The target is a DUF5335 family protein from Cyclobacteriaceae, possibly a single domain of it. Its site lay mostly on β-strands, where hydrophobic side chains mixed with charged ones, and extended onto neighbouring loops.

Target sequence: MGSRGKIENEHWQNKLKAFSSTNKGRMATIVALGMTIIENKAFNSVIYDPILKGNDLVLAVDGFVHMVNEPVEMYITQEFNDMVSILEILDQNGMTTFLKLL

Starting binder, a 124-residue nanobody: QVQLQESGGGLVQAGGSLRLSCAASEHTYGIYGSGWFRQAPGKEREFVAAIDGVLDKPYYADSVKGRFTISRDNAKRTQYLQMSSLKPEDTAVYYCAASRRWWYGDYRTGYDYWGQGTQVTVSS

Residues are numbered sequentially along each chain, not by an antibody scheme. All structures and binding effects were computed, not measured. Each step mutated the reference, meaning the best design so far.

The first step was Y32G+L55F+Y104R. Binder Y32, in CDR1, had rested on target G34 and F98 and hydrogen-bonded to the G34 and T96 backbones. L55, in CDR2, had lain against target E79 and I86. Y104, in CDR3, had covered target S3, R4, T77 and E79, hydrogen-bonding to E79 and the S3 backbone. The variant was predicted to bind more loosely than the reference. It had no reliable pose, and no single mutation could be blamed.

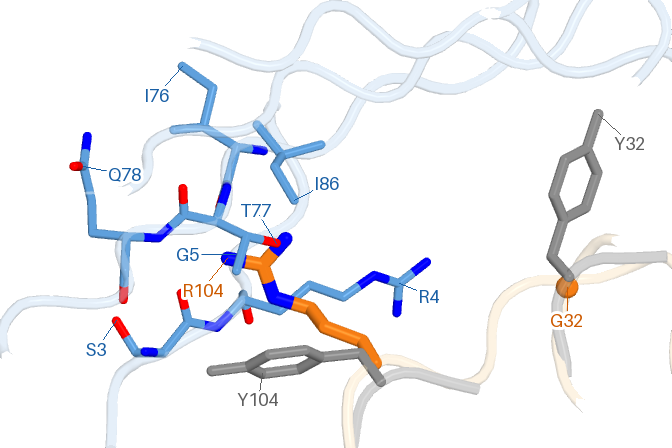
Y104R and Y32G laid onto the earlier pose near target S3, R4, T77 and I86, with old side chains gray, new ones orange and target residues blue. The close-ups each come from a single predicted structure, whose polar contacts are dashed; only those that persist from model to model count as bonds in the text.

Y32N then changed only the tyrosine beside target G34, T96 and F98. The computed call was that binding went down. No dependable pose emerged. Asparagine can hydrogen-bond, but perhaps its polar amide suited the surface of F98 poorly.

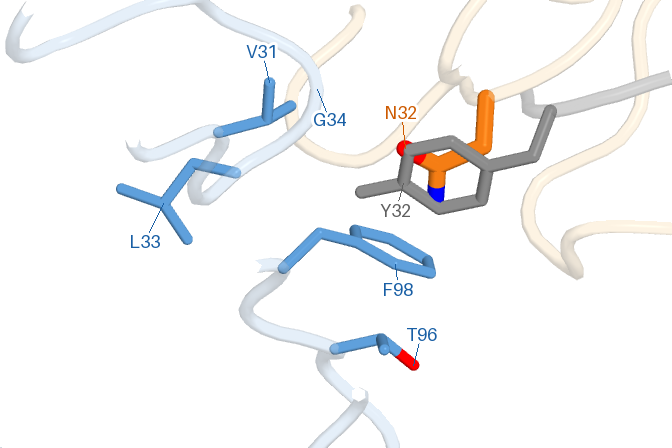
Y32N beside target G34, T96 and F98.

Y32Q+L55G+K57F altered that tyrosine, the leucine on target E79 and I86, and a CDR2 lysine that grazed E79. This binder was predicted to underperform the reference. Its placement was uncertain, and the three effects could not be separated.

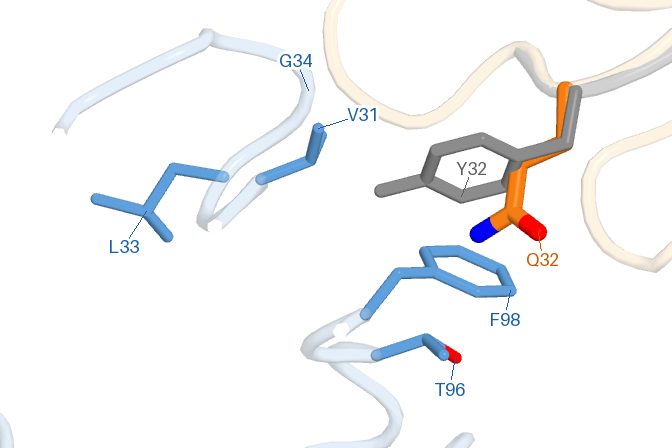
Y32Q laid onto the earlier pose near target G34, T96 and F98.

V54I lengthened a CDR2 valine that sat on target I86 and F98 and made a backbone hydrogen bond to K100. Following this mutation, the modelled complex showed improved binding. Isoleucine kept the same contacts, and its extra carbon probably filled the hydrophobic patch better. V54I was carried into the new reference.

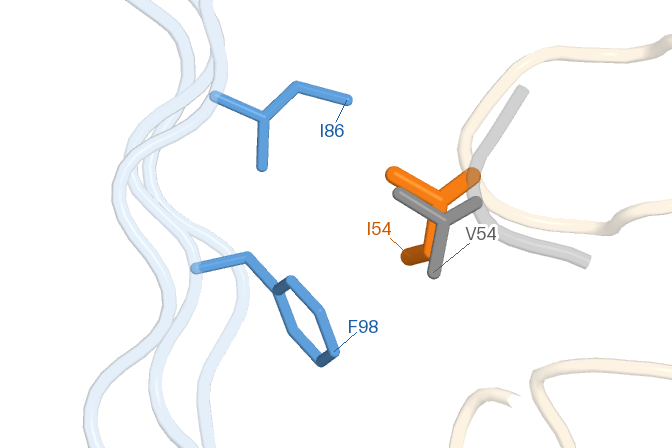
V54I against target I86 and F98.

G30R added a long cationic side chain in CDR1, where glycine had only brushed target L33 and G34. Binding was predicted to be far looser. The binder found no convincing pose, possibly because arginine's bulk or charge was hard to accommodate beside this target loop.

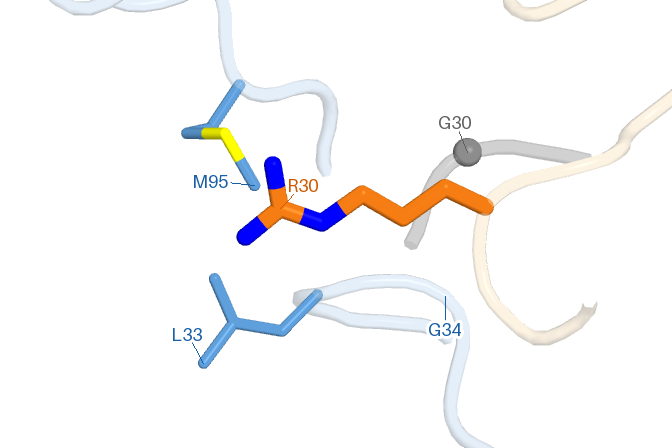
G30R near target L33, G34 and M95.

Y32A removed the ring that, in this reference, lay on target G34 and F98 without its earlier hydrogen bonds. The prediction was roughly flat, and the reference stayed. Alanine scarcely reached F98, but binder T28 now met target L33, while binder R101 formed a salt bridge with E88 and leaned on L90. These gains may have offset the lost ring.

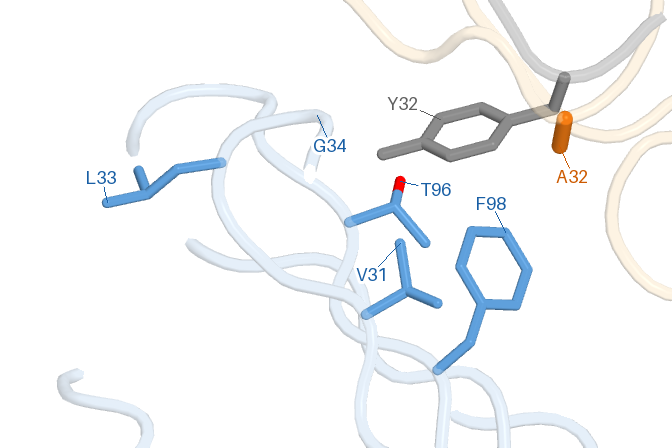
Y32A near target G34, T96 and F98.

Y32R put a positive charge in place of the same ring on target G34 and F98. The variant fell far short of the reference in predicted binding and could not be placed with confidence. Since alanine had been tolerated, a charge against F98 was a likelier cause than loss of the ring alone.

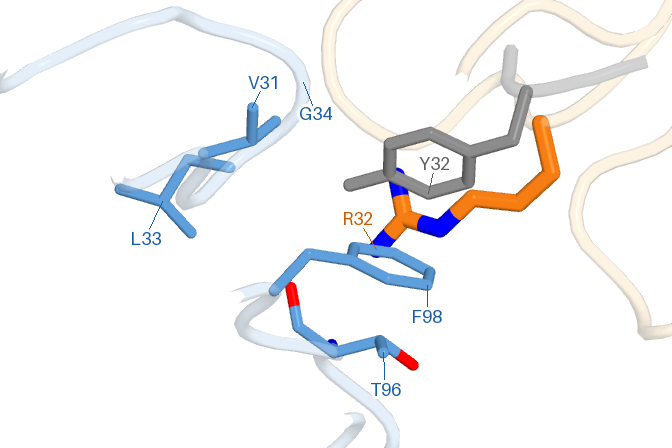
Y32R laid onto the earlier pose near target G34, T96 and F98.

Y32E+L55E+R101V made acids of the tyrosine on target G34 and F98 and the leucine on E79 and I86, and replaced a CDR3 arginine that had no stable contact. The modelled complex showed severely impaired binding and no settled pose. Repulsion between binder E55 and target E79 was plausible, but was not tested alone.

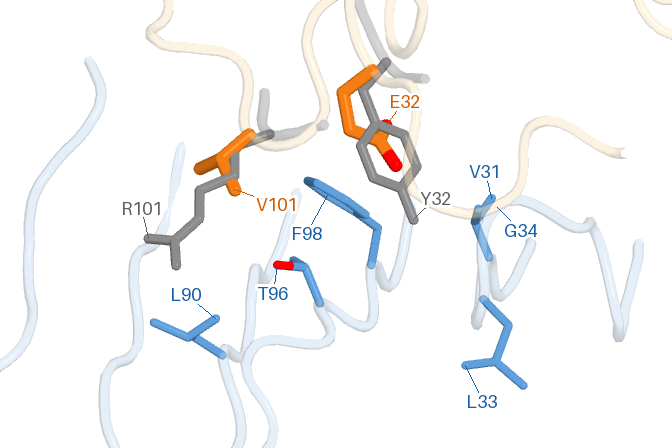
Y32E and R101V laid onto the earlier pose near target G34, L90, T96 and F98.

L55N swapped the leucine on target E79 and I86 for a polar residue of similar size. Predicted binding was much looser, with no trustworthy pose. The amide probably could not replace leucine's hydrophobic contact with I86.

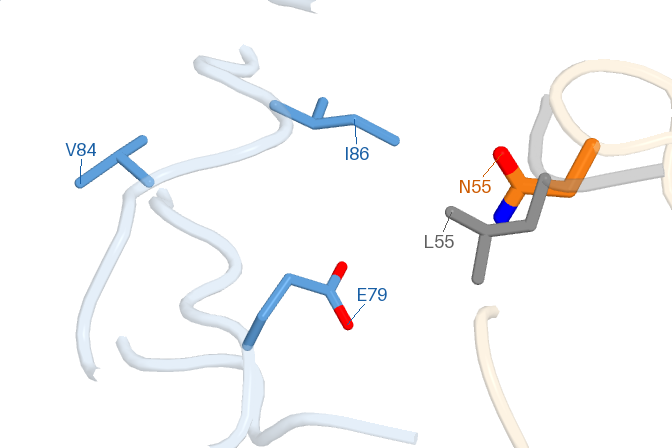
L55N near target E79, V84 and I86.

Y29R+G30E+G105R changed a CDR1 tyrosine resting on target L33, the glycine skimming L33 and G34, and a CDR3 glycine with no lasting contact. The computed call was that binding rose sharply. Binder R29 only grazed target M95, but E30 settled on L33 and M95 and hydrogen-bonded to the T96 backbone, and R105 formed a salt bridge with E79. Binder W102 gained contact with target R4 and lost it with E88, and binder D56 lost a salt bridge to K100. New polar anchors in two loops may have explained the gain, though no mutation could take sole credit. All three entered the reference.

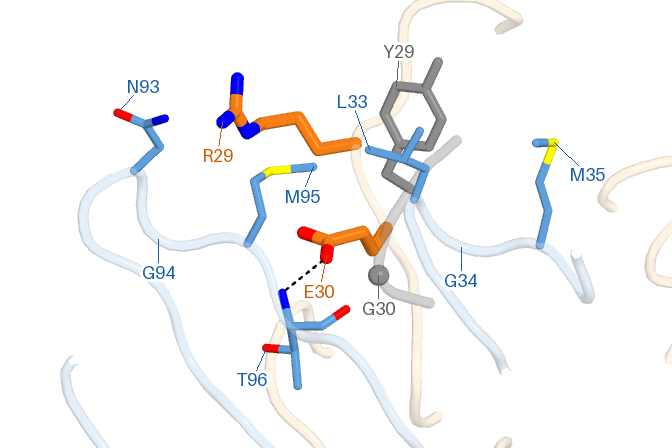
G30E and Y29R near target L33, M95 and T96.

E30R reversed the charge of the glutamate that touched target L33, M95 and the T96 backbone. This binder was predicted to underperform the reference. Arginine kept only M95, binder Y32 lost its regained hydrogen bond to T96, and binder R101 moved away from target E73 and R4. Binder L55, D56 and W102 picked up target V84, K100 and E88, respectively, evidently without compensating. Glutamate can accept a hydrogen bond from a backbone amide, whereas arginine's side chain cannot, which may explain the preference.

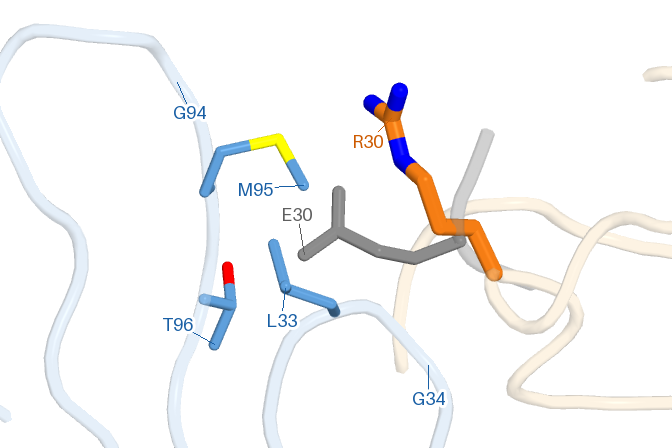
E30R near target L33, M95 and T96.

Y32G, alone this time, removed the side chain that lay on target G34 and F98 and hydrogen-bonded to the G34 and T96 backbones. Following it, predicted binding was greatly impaired, and no pose was convincing. Glycine may have made CDR1 too flexible, although the tolerated alanine had been tried on an earlier reference.

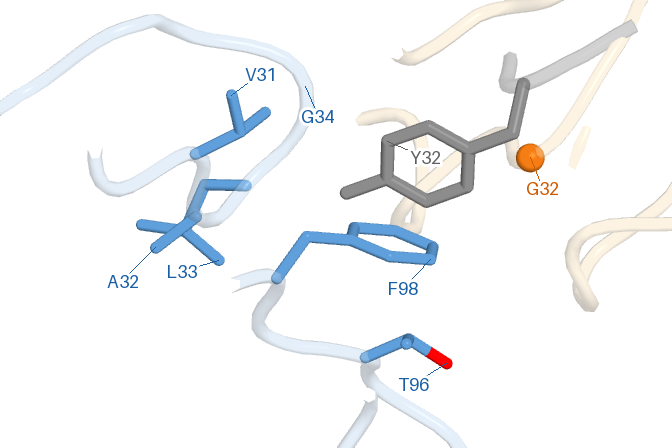
Y32G near target G34, T96 and F98.

L55I moved the branch point of the side chain on target E79 and I86. The variant was predicted to bind more loosely. Isoleucine touched the same residues, so the contacts did not explain the loss. Together with L55N, this suggested that shape mattered as well as hydrophobicity.

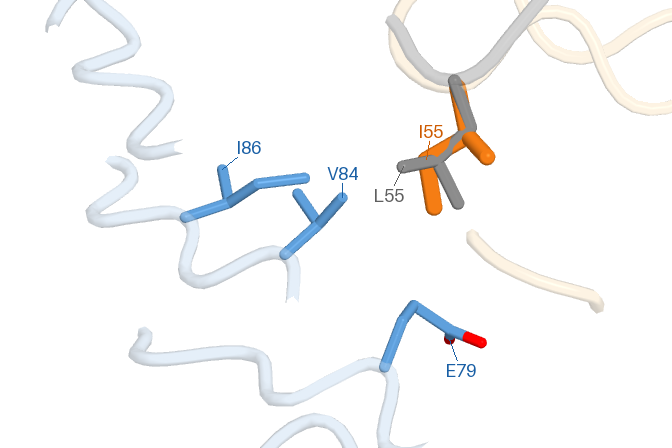
L55I beside target E79, V84 and I86.

R100Y+R101N+Y104V changed three CDR3 residues. R100 had hydrogen-bonded to the target G94 backbone, R101 had paired with E73 while sitting near the like-charged R4, and Y104 had spanned S3, R4, T77 and E79. The computed call was a steep drop in binding. With no reliable pose, the loss could not be apportioned.

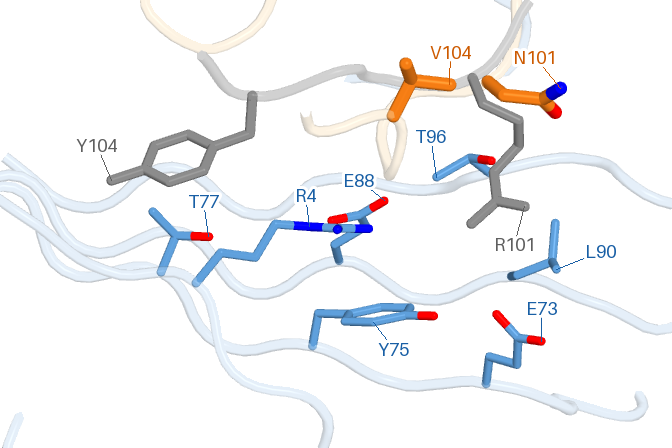
Y104V and R101N laid onto the earlier pose near target R4, E73, T77 and E88.

G53F placed an aromatic ring at a CDR2 position with no consistent target contact. This binder was predicted to outperform the reference and replaced it. Phenylalanine made no steady contact either, so any explanation was indirect. It may have stiffened the loop presenting I54 and L55.

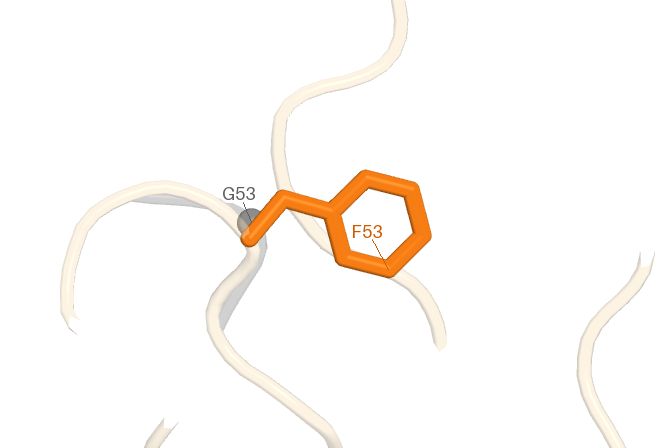
G53F, with no target residue close enough to be drawn.

Y104V, on its own, shortened the tyrosine that covered target S3, R4, T77 and E79 and hydrogen-bonded to S3 and E79. The modelled complex showed heavily impaired binding. Valine made only glancing contact with R4 and T77, and binder R101 lost both a salt bridge it now had with E88 and its proximity to R4. Valine probably failed because it had neither the ring's reach nor its hydroxyl.

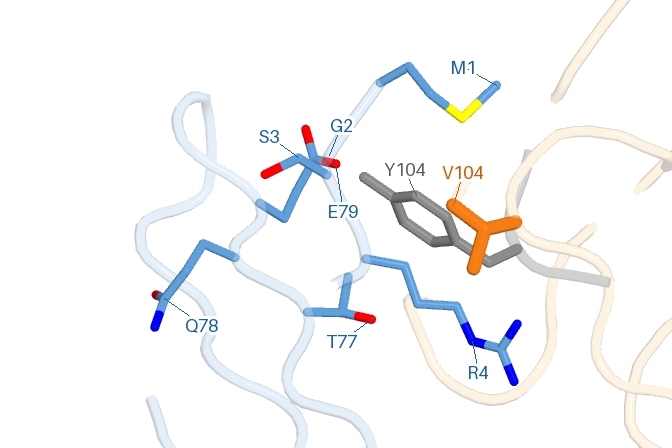
Y104V near target S3, R4, T77 and E79.

The best design overall carried Y29R+G30E+G53F+V54I+G105R. It was predicted to bind far better than the start, with a confidently modelled interface.

Final sequence: QVQLQESGGGLVQAGGSLRLSCAASEHTREIYGSGWFRQAPGKEREFVAAIDFILDKPYYADSVKGRFTISRDNAKRTQYLQMSSLKPEDTAVYYCAASRRWWYRDYRTGYDYWGQGTQVTVSS

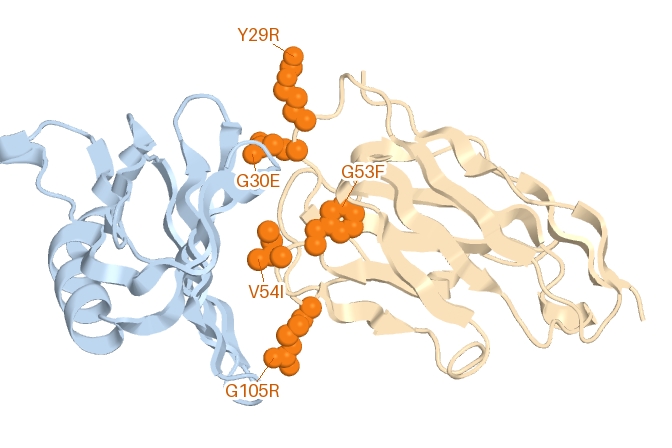
The final complex, with the target pale blue, the binder pale orange and side chains differing from the start as orange spheres.

The predictions favored a hydrophobic centre on target I86 and F98, covered by binder I54, L55 and W102, the last never varied. Isoleucine was preferred to valine at 54, and leucine to isoleucine or asparagine at 55. Phenylalanine at 53 seemed to help from outside the interface. Binder position 32, facing target G34, T96 and F98, suited tyrosine and tolerated alanine in one background.

Around that centre, the predictions favored polar partners: binder E30 for the target T96 backbone, and Y104 for S3 and E79. In the final model, binder K57 and R105 also formed salt bridges with target E79, K57 with D82, and R101 with E88, though none of these was tested in isolation. The choices predicted to weaken binding, and so to be avoided, were arginine at 30, glycine, asparagine or arginine at 32, asparagine or isoleucine at 55, and valine at 104.